# Fitting a minibinder to a Corynebacterium SMI1/KNR4 protein

A phenylalanine on a loop, with acidic side chains nearby, is the landmark of this site on a Corynebacterium SMI1/KNR4 family protein. Everything said here about structure and binding comes from computation, not measurement.

Target sequence: MLTPENFDRNEGVILTPYEFSDEQIAQATEGLPEWLPSEYKQFFKNFGDFKAPGFTLYSPLYSPQEMYFIRTGYRRFQEIFPPLTSDPENWIPIGHYDGFSYAAYHLMDSGQVEIGSYDFESDAYFNGPFSTLEDWINSYAK

Starting 70-residue minibinder: GKFPKPRNYSEEEQEELFRLMRERAERLFRILYERQGKDDPEYARRAREVLDEIVEHNKEEVKSGRYVPR

A model of the two together, with the target as the first chain:
């Protein structure tokens, strides 16, 4: 499990302690696919934000009208970006770099879920893939 | 570290970043338009709006020193 004590961060990488209620997390993730890994909701029981160079995490910290609120970011992605992928229902973005590339969970044909930083223009990972959110976060640590 | 830090950009650097952002947004819009927007005008309008909002947000991040190119 991630904790501030377990995170050896690179410059510009910040993991912020915070505890959201179950109700806040449920509201923020309403409408996301049921295959969403439980680790994602668990993250927000211990952390409010993760900052990395050029990256903004979707979070319950924002108002529901803001593009960085979790379900709003997901809904926006699913309304506009499906033509960029053959399997749009198998992607859950968790944040974006420039709005054209994302950190995202991807449900594979095998049933396994991977996570990484993906550019939908070039159709490639530029960081990852990884098996867990913790592995992805730790890829920014030393 | 290995990762670039947020920083203030010169006026010349800002304009180059803005140009690159617009070029990328235009490339993505052309793909979205060809694959769906040409047959769905409301989608095309919304896709353009979303891409424009993203570009304007990124410009603000550049101006405020928070933007980091990946």
């Amino acid at each position: 499990m991630l904790t501030p004590e377990n995170f050896d961060r690179n410059e510009g990488v910040i993991l912020t302690p915070y505890e959201f209620s179950d109700e806040q997390i449920a509201q923020a993730t309403e409408g996301l696919p049921e295959w969403l890994p439980s680790e994602y909701k668990q993250f927000f029981k211990n952390f409010g934000d993760f900052k990395a160079p050029g990256f903004t995490l979707y979070s319950p910290l924002y108002s529901p009208q803001e593009m960085y609120f979790i379900r709003t970011g997901y809904r926006r992605f699913q309304e506009i970006f499906p033509p960029l992928t053959s399997d749009p229902e198998n992607w859950i973005p968790i944040g974006h770099y420039d709005g054209f590339s994302y950190a995202a969970y991807h449900l594979m044909d095998s049933g396994q879920v991977e996570i990484g930083s993906y550019d939908f223009e070039s159709d490639a990972y530029f960081n990852g893939p990884f098996s867990t959110l913790e592995d992805w976060i730790n890829s920014y640590a030393k | 570290g290995k990762f670039p830090k947020p920083r203030n950009y010169s006026e010349e650097e800002q304009e180059e970043l803005f140009r690159l952002m617009r070029e990328r947004a235009e490339r993505l819009f052309r793909i979205l338009y060809e694959r769906q927007g040409k047959d769905d005008p409301e989608y095309a309008r919304r896709a353009r709006e979303v891409l424009d909002e993203i570009v304007e947000h990124n410009k603000e991040e550049v101006k405020s020193g928070r933007y980091v190119p990946r």

Each mutant is made from, and compared with, the template, meaning the best design so far.

## 1. V50M

Val50, in the binder's second helix, rests against target Arg76 and Ile80. Is V50M predicted to disrupt association with the target?

No, it is predicted to promote association, and this mutant becomes the template. Met50 keeps the same partners, while binder His57 moves from target Tyr68 to Met67. The longer, flexible side chain probably fills the space better.

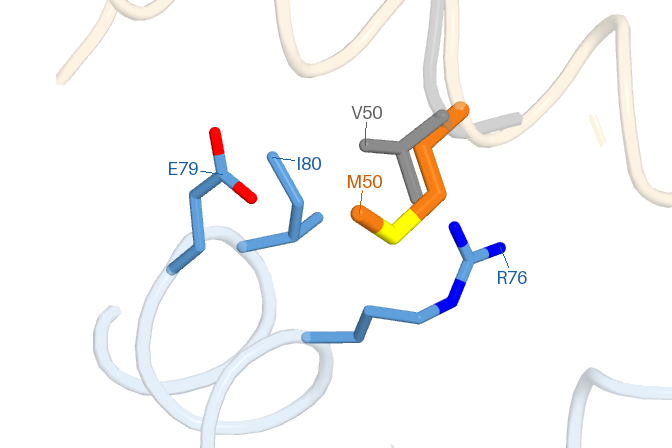
V50M beside target Arg76, Glu79 and Ile80, with the old side chain gray, the new one orange and target residues blue. Here and below, any dashes link polar atoms that lie close in one sampled model; the text follows the consensus of the predictions, so the two can differ.

## 2. A25L+L32M+Y67G

In the binder's first helix, Ala25 touches target Phe100, and Leu32 touches Pro83 and Leu84. Binder loop residue Tyr67 grazes target Asp98. Is predicted binding diminished in this mutant?

Yes, greatly. The binder shifts, Leu25 finds no lasting partner, and Met32 trades target Pro83 for Ile80 and Phe81. Leucine may not fit where alanine did, though any of these mutations could be responsible.

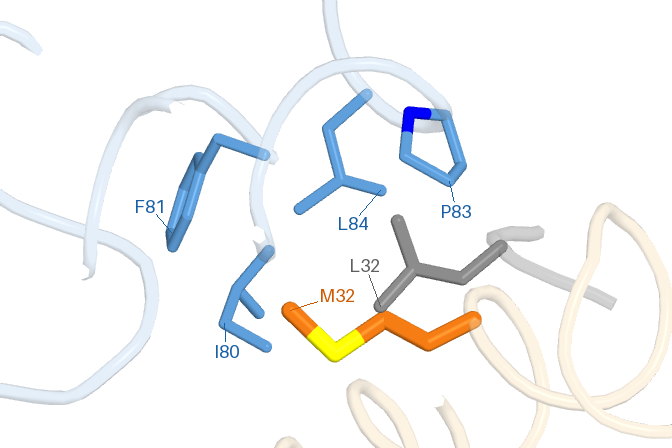
L32M with target Ile80, Phe81, Pro83 and Leu84.

## 3. K5R+R46L+E53Y

Binder loop residue Lys5 forms a salt bridge with target Glu11, while second-helix Arg46 and Glu53 pair with target Glu79 and Arg76, respectively. How does this mutant fare against the template?

It is predicted to fare far worse. Arg5 keeps its pairing, but Leu46 only brushes the target, Tyr53 turns to target Met67 and Tyr68, and the binder moves. Losing complementary charges along the helix is a plausible cause.

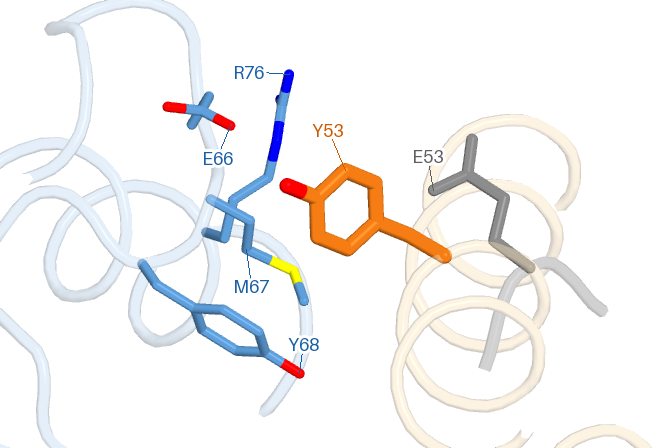
E53Y with target Glu66, Met67, Tyr68 and Arg76.

## 4. F3S+A25P

Phe3, near the binder's N-terminus, lies against target Val13, Pro53 and Tyr140, and binder Ala25 meets target Phe100. Is predicted binding worse or better?

Much worse, and no reliable bound arrangement emerges. Serine gives up an aromatic contact, and proline, lacking a backbone amide hydrogen, may distort the first helix. Their effects cannot be separated.

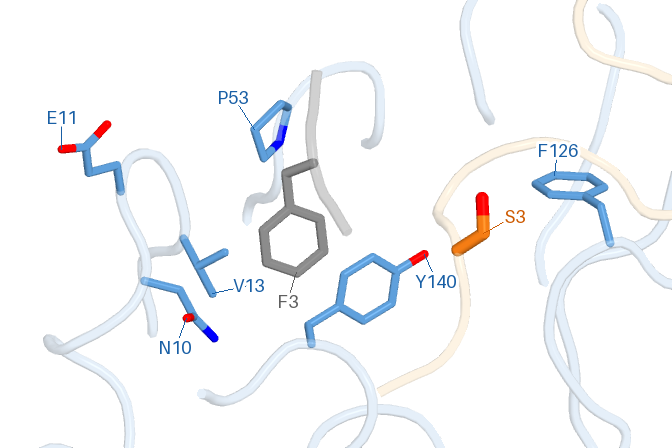
F3S, laid onto the earlier pose, with target Glu11, Val13, Pro53 and Tyr140.

## 5. Y43F+N58V+V68L

On the binder's second helix, Tyr43 and Asn58 hydrogen-bond to the backbones of target Ile80 and Asp98, respectively. Binder loop residue Val68 touches target Pro53 and Gly54. Is this mutant a stronger or weaker binder than the template?

Far weaker, by prediction. Phe43 still touches target Ile80 and Pro83, Val58 disengages, and Leu68 retains only target Pro53. The backbone hydrogen bonds are gone, which may explain why the binder slips.

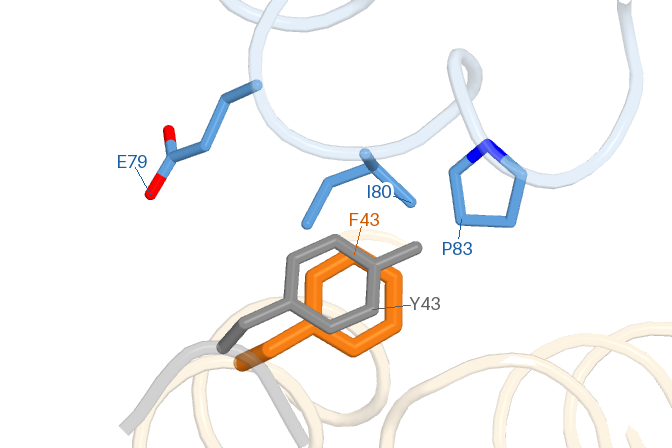
Y43F with target Glu79, Ile80 and Pro83.

## 6. K2V+L28F

Binder Lys2 skims target Ser139, and first-helix Leu28 nestles against target Leu84, Phe100 and Glu121. Is K2V+L28F an upgrade for binding?

No, it is a predicted sideways move, and the template stays. Val2 makes no stable contact. Phe28 keeps leucine's partners and adds target Phe120, while binder Arg70 loses its hold on target Ser101 and Asp119. There seems to be room for a ring at 28, without evident net benefit.

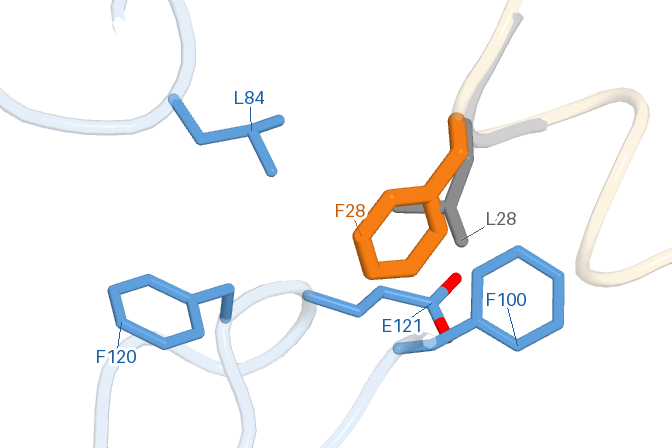
L28F with target Leu84, Phe100, Phe120 and Glu121.

## 7. M21I+H57R+R70Q

The binder's first-helix Met21 grazes target Phe100, and its second-helix His57 touches target Met67. Its terminal Arg70 pairs with target Asp119, hydrogen-bonds to Ser101 and lies against Phe126. Do these mutations disrupt association?

No, modelled association is promoted, and all three enter the template. Ile21 remains peripheral, Arg57 keeps target Met67 despite nearing the like-charged Arg76, and Gln70 retains target Phe126. Binder Leu32 gains target Phe81. The contacts do not readily explain the improvement, but the terminal salt bridge appears dispensable.

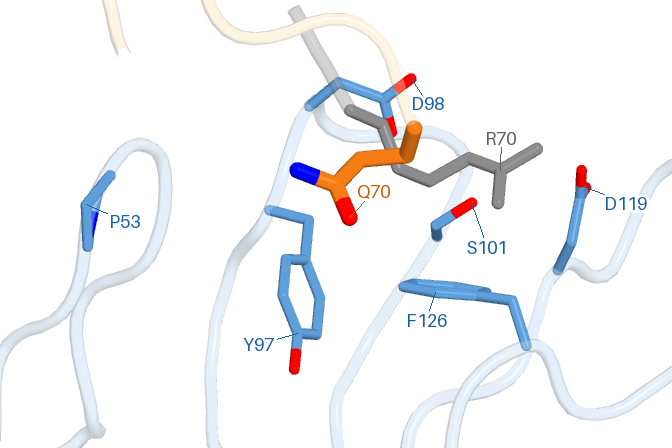
R70Q with target Tyr97, Ser101, Asp119 and Phe126.

## 8. K2R+Y43F+R46L

Binder Lys2 now brushes target Lys142. Binder Tyr43 hydrogen-bonds to the target's Ile80 backbone, and Arg46 pairs with target Glu79. Is binding diminished in this mutant?

Yes, predicted binding is diminished. Arg2 has no regular partner, Phe43 touches target Ile80 and Pro83, and Leu46 lies against target Glu79 and Ile80. Added nonpolar contact apparently fails to replace the hydrogen bond and salt bridge.

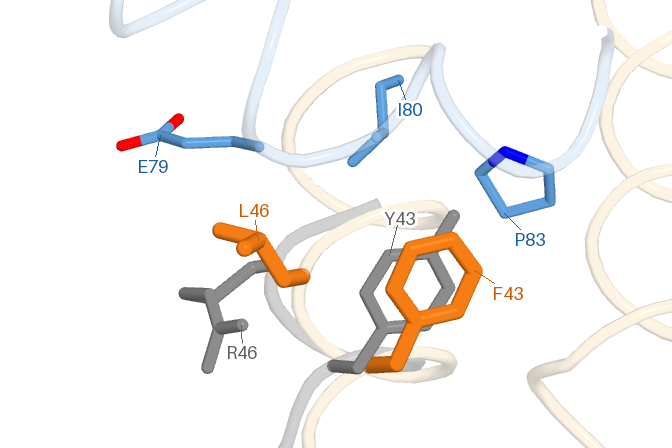
Y43F+R46L with target Glu79, Ile80 and Pro83.

## 9. K2E+R24Y

Binder Lys2 is marginal to the interface. First-helix Arg24 pairs with target Asp98, Asp119 and Glu121, hydrogen-bonds to Ser101 and leans on Phe100. How does this mutant compare with the template?

It fares far worse in the prediction. The binder is displaced, with Glu2 grazing target Tyr140 and Tyr24 touching target Asp98 and Gly99. The likelier culprit is R24Y, since a neutral ring cannot balance the acidic cluster.

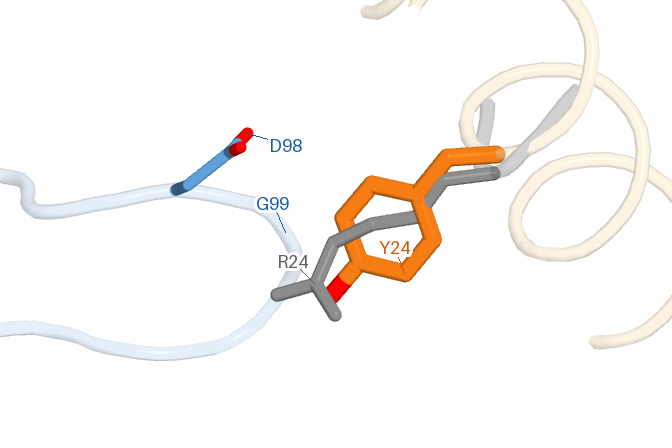
R24Y, with the old binder laid onto the new pose, beside target Asp98 and Gly99.

## 10. A25N+V68I

Binder Ala25 sits against target Phe100, and binder Val68 against target Pro53 and Gly54. Is binding worse or better with A25N+V68I?

Far worse, as modelled. Ile68 keeps valine's partners, but Asn25 loses contact, the binder shifts, and its Arg24 separates from target Phe100, Ser101 and Asp119. A larger, polar side chain probably suits the spot beside Phe100 poorly, although A25N is not tested alone.

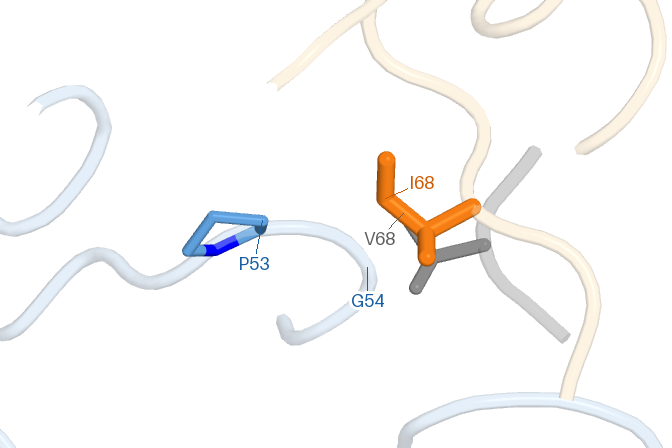
V68I with target Pro53 and Gly54.

## 11. Y43D

Binder Tyr43 both rests on target Ile80 and hydrogen-bonds to its backbone. Is the Y43D mutant stronger or weaker than the template?

It is predicted to be far weaker, with no trustworthy placement on the target. This lone mutation shows that position 43 matters. Aspartate lacks tyrosine's reach, ring and hydroxyl, and its charge may also be repelled by target Glu79.

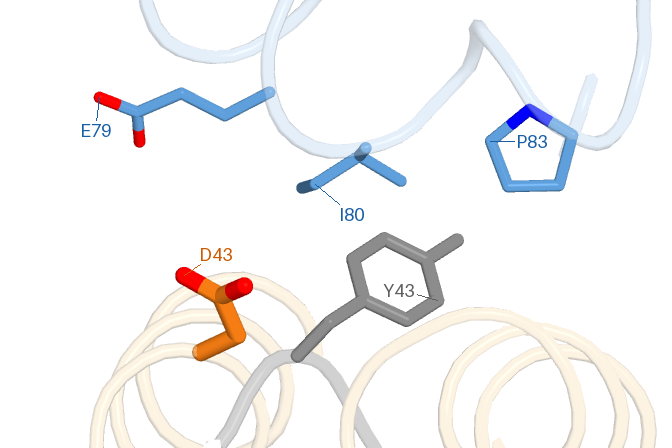
Y43D with target Glu79, Ile80 and Pro83.

## 12. R24A+A25G+I31V

Along the binder's first helix, Arg24 engages the target's acidic cluster, Ala25 touches target Phe100, and Ile31 touches target Leu84. Is this mutant an upgrade?

No, it is a large predicted downgrade. Ala24 and Gly25 both lose the target, and Val31 meets target Phe100 as the binder moves. Removing arginine's charge probably frees an anchor, and glycine may also loosen the helix.

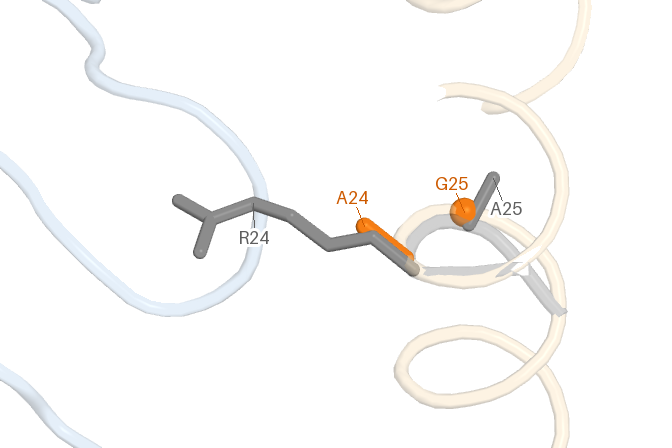
R24A+A25G, with the old binder laid onto the new pose and no target residue close enough to draw.

## 13. F3P+K5Y

In the binder's N-terminal loop, Phe3 now touches target Ser139 and Tyr140, and Lys5 pairs with target Glu11. Does F3P+K5Y disrupt association?

No, predicted association is promoted, and both mutations join the template. Pro3 makes no lasting contact, but Tyr5 spreads over target Glu11, Gly12 and Pro53, and binder Arg57 gains a hydrogen bond to target His96. A flat ring may suit this glycine and proline surface, while Pro3 may stiffen the loop. Neither can be credited alone.

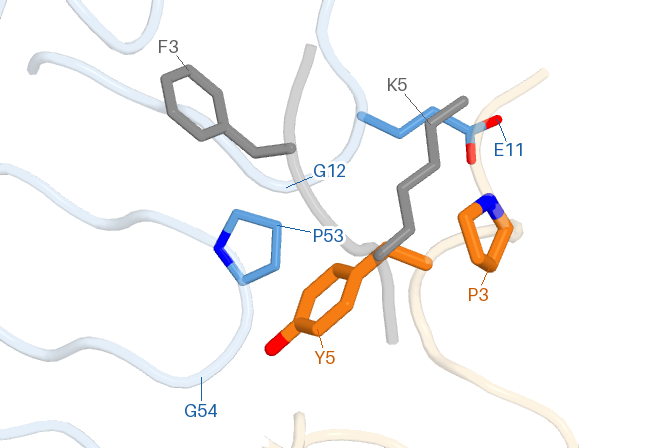
F3P+K5Y, with the old binder laid onto the new pose, beside target Glu11, Gly12, Pro53 and Gly54.

## 14. L32F+M50N+R66E

Binder Leu32 touches target Phe81, Pro83 and Leu84, and binder Met50 touches target Arg76, Ile80 and Phe81. Binder loop residue Arg66 skims target Gly54. Is binding diminished?

Yes, computed binding falls sharply. Phe32 adds target Ile80, Asn50 keeps only Ile80, and Glu66 stays marginal. Binder Arg24 also loses target Glu121. Short, polar asparagine probably covers this hydrophobic patch poorly, and Phe32 may crowd it.

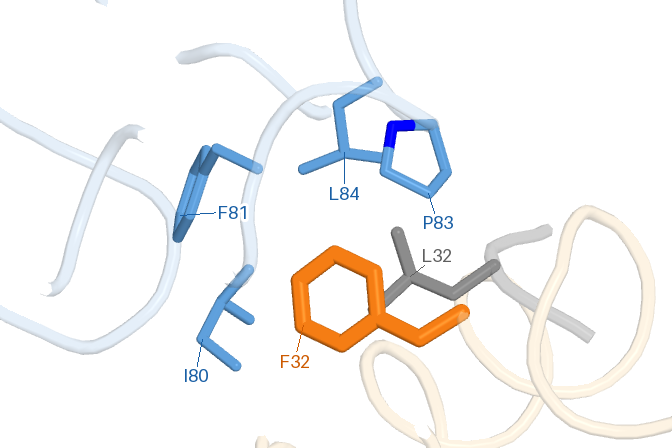
L32F with target Ile80, Phe81, Pro83 and Leu84.

## 15. L51I+I54Y+R66K

The binder's second-helix Leu51 and Ile54 both contact target Phe81 and Phe100, with Ile54 also reaching Gly99. Binder Arg66 grazes target Gly54. How does this mutant fare against the template?

Its predicted binding is much poorer. Ile51 disengages, Tyr54 points toward target Met67, His96 and Gly99, and Lys66 remains peripheral. Both helix positions lose the target's phenylalanines, suggesting that shape matters here as well as hydrophobicity.

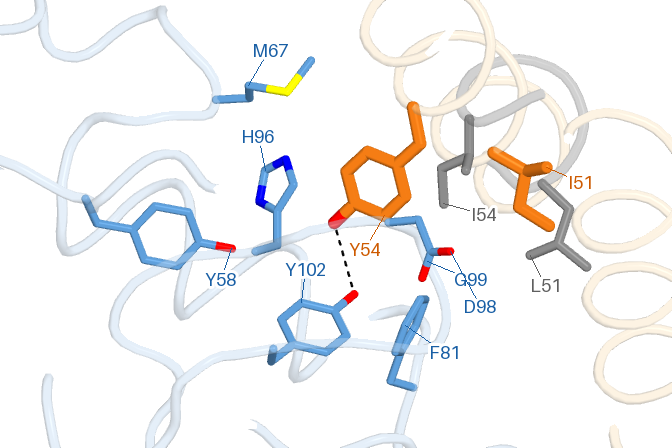
L51I+I54Y with target Met67, Phe81, His96 and Gly99.

## 16. L32F+R57Q

Binder Leu32 sits among target Phe81, Pro83 and Leu84, while binder Arg57 touches target Met67 and hydrogen-bonds to His96. Is binding worse or better?

Much worse, the prediction says. Phe32 again adds target Ile80, and Gln57 hydrogen-bonds to target Tyr68 instead. Binder Leu51 and Ile54 lose target Phe81, so the bulkier ring may displace its neighbors, though losing Arg57 could matter too.

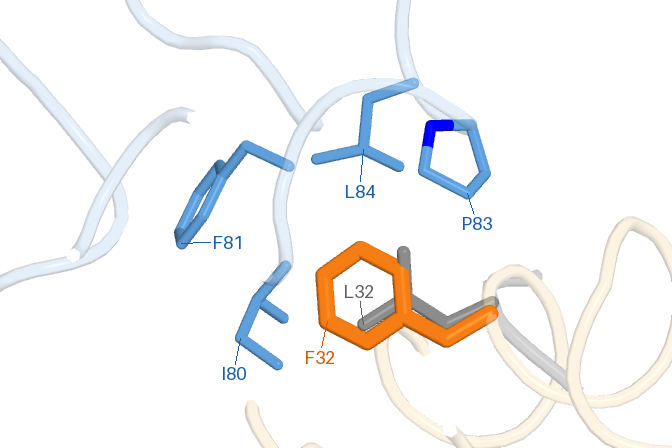
L32F beside target Ile80, Phe81, Pro83 and Leu84.

## 17. Q36I

Gln36, in the loop after the binder's first helix, touches target Pro83. Is Q36I a stronger or weaker binder than the template?

It is expected to be much weaker. Ile36 still touches target Pro83, yet binder Leu32 loses target Phe81, and binder Met50 loses target Arg76. The local contact does not explain this, though a beta-branched residue might strain the turn.

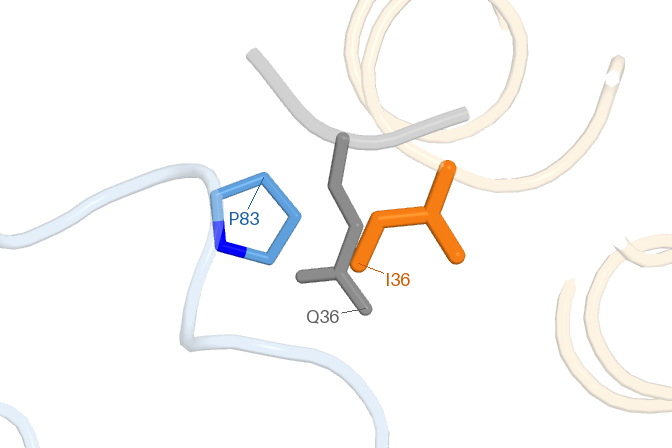
Q36I with target Pro83.

## 18. R46Q

Binder Arg46 forms a salt bridge with target Glu79. Is R46Q an upgrade over the template?

No, it is a steep downgrade in predicted binding. Gln46 merely brushes target Ile80, the binder shifts, and its Ala25 leaves target Phe100. With nothing else mutated, the lost charge pairing is the likely cause, consistent with both R46L mutants.

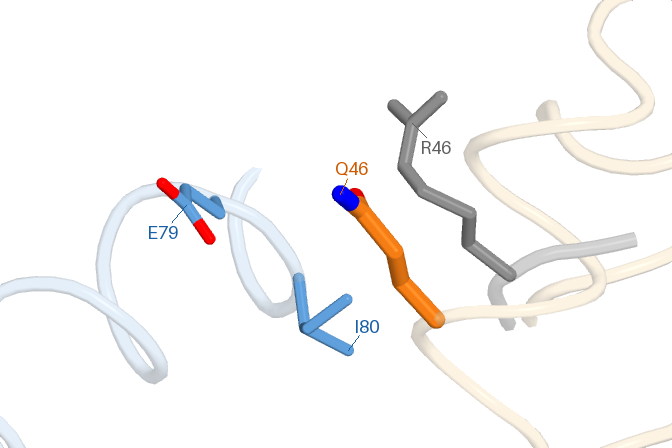
R46Q with target Glu79 and Ile80.

## The best design

The best design is mutant 13, carrying F3P+K5Y+M21I+V50M+H57R+R70Q. It is predicted to bind far better than the start, with a confidently modelled interface.

Final sequence: GKPPYPRNYSEEEQEELFRLIRERAERLFRILYERQGKDDPEYARRAREMLDEIVERNKEEVKSGRYVPQ

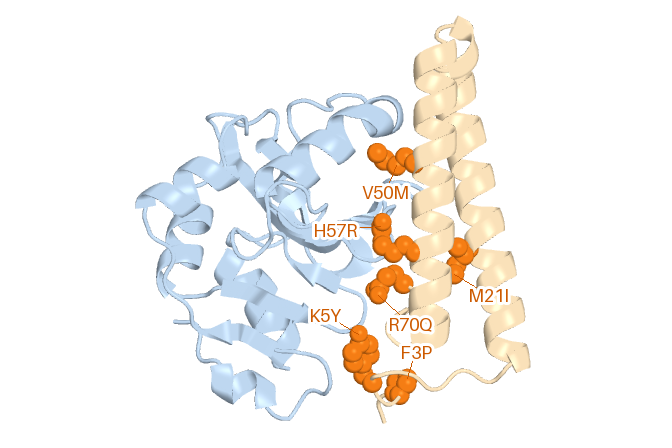
The final complex, with the target pale blue, the binder pale orange and side chains that differ from the start as orange spheres.

## What this target wants

The predictions favor a hydrophobic center over target Ile80, Phe81, Pro83, Leu84 and Phe100. The binder supplies it with leucines at 28, 32 and 51, isoleucines at 31 and 54, a small alanine at 25 and a long methionine at 50.

Around that center, they favor binder Arg24 in the target's Asp98, Asp119 and Glu121 cluster, Arg46 opposite target Glu79, and Glu53 opposite target Arg76. Binder Tyr43 and Asn58 provide hydrogen bonds to the target backbone. At the edges, the favored combinations include Tyr5 over target Gly12 and Pro53, and Arg57 by target His96.

The models discourage neutral residues at binder positions 24 and 46, replacing Ala25 or Tyr43, extra bulk at 32 or 54, and isoleucine at 36. Only V50M, Y43D, Q36I and R46Q are tested singly, so the other preferences are less certain.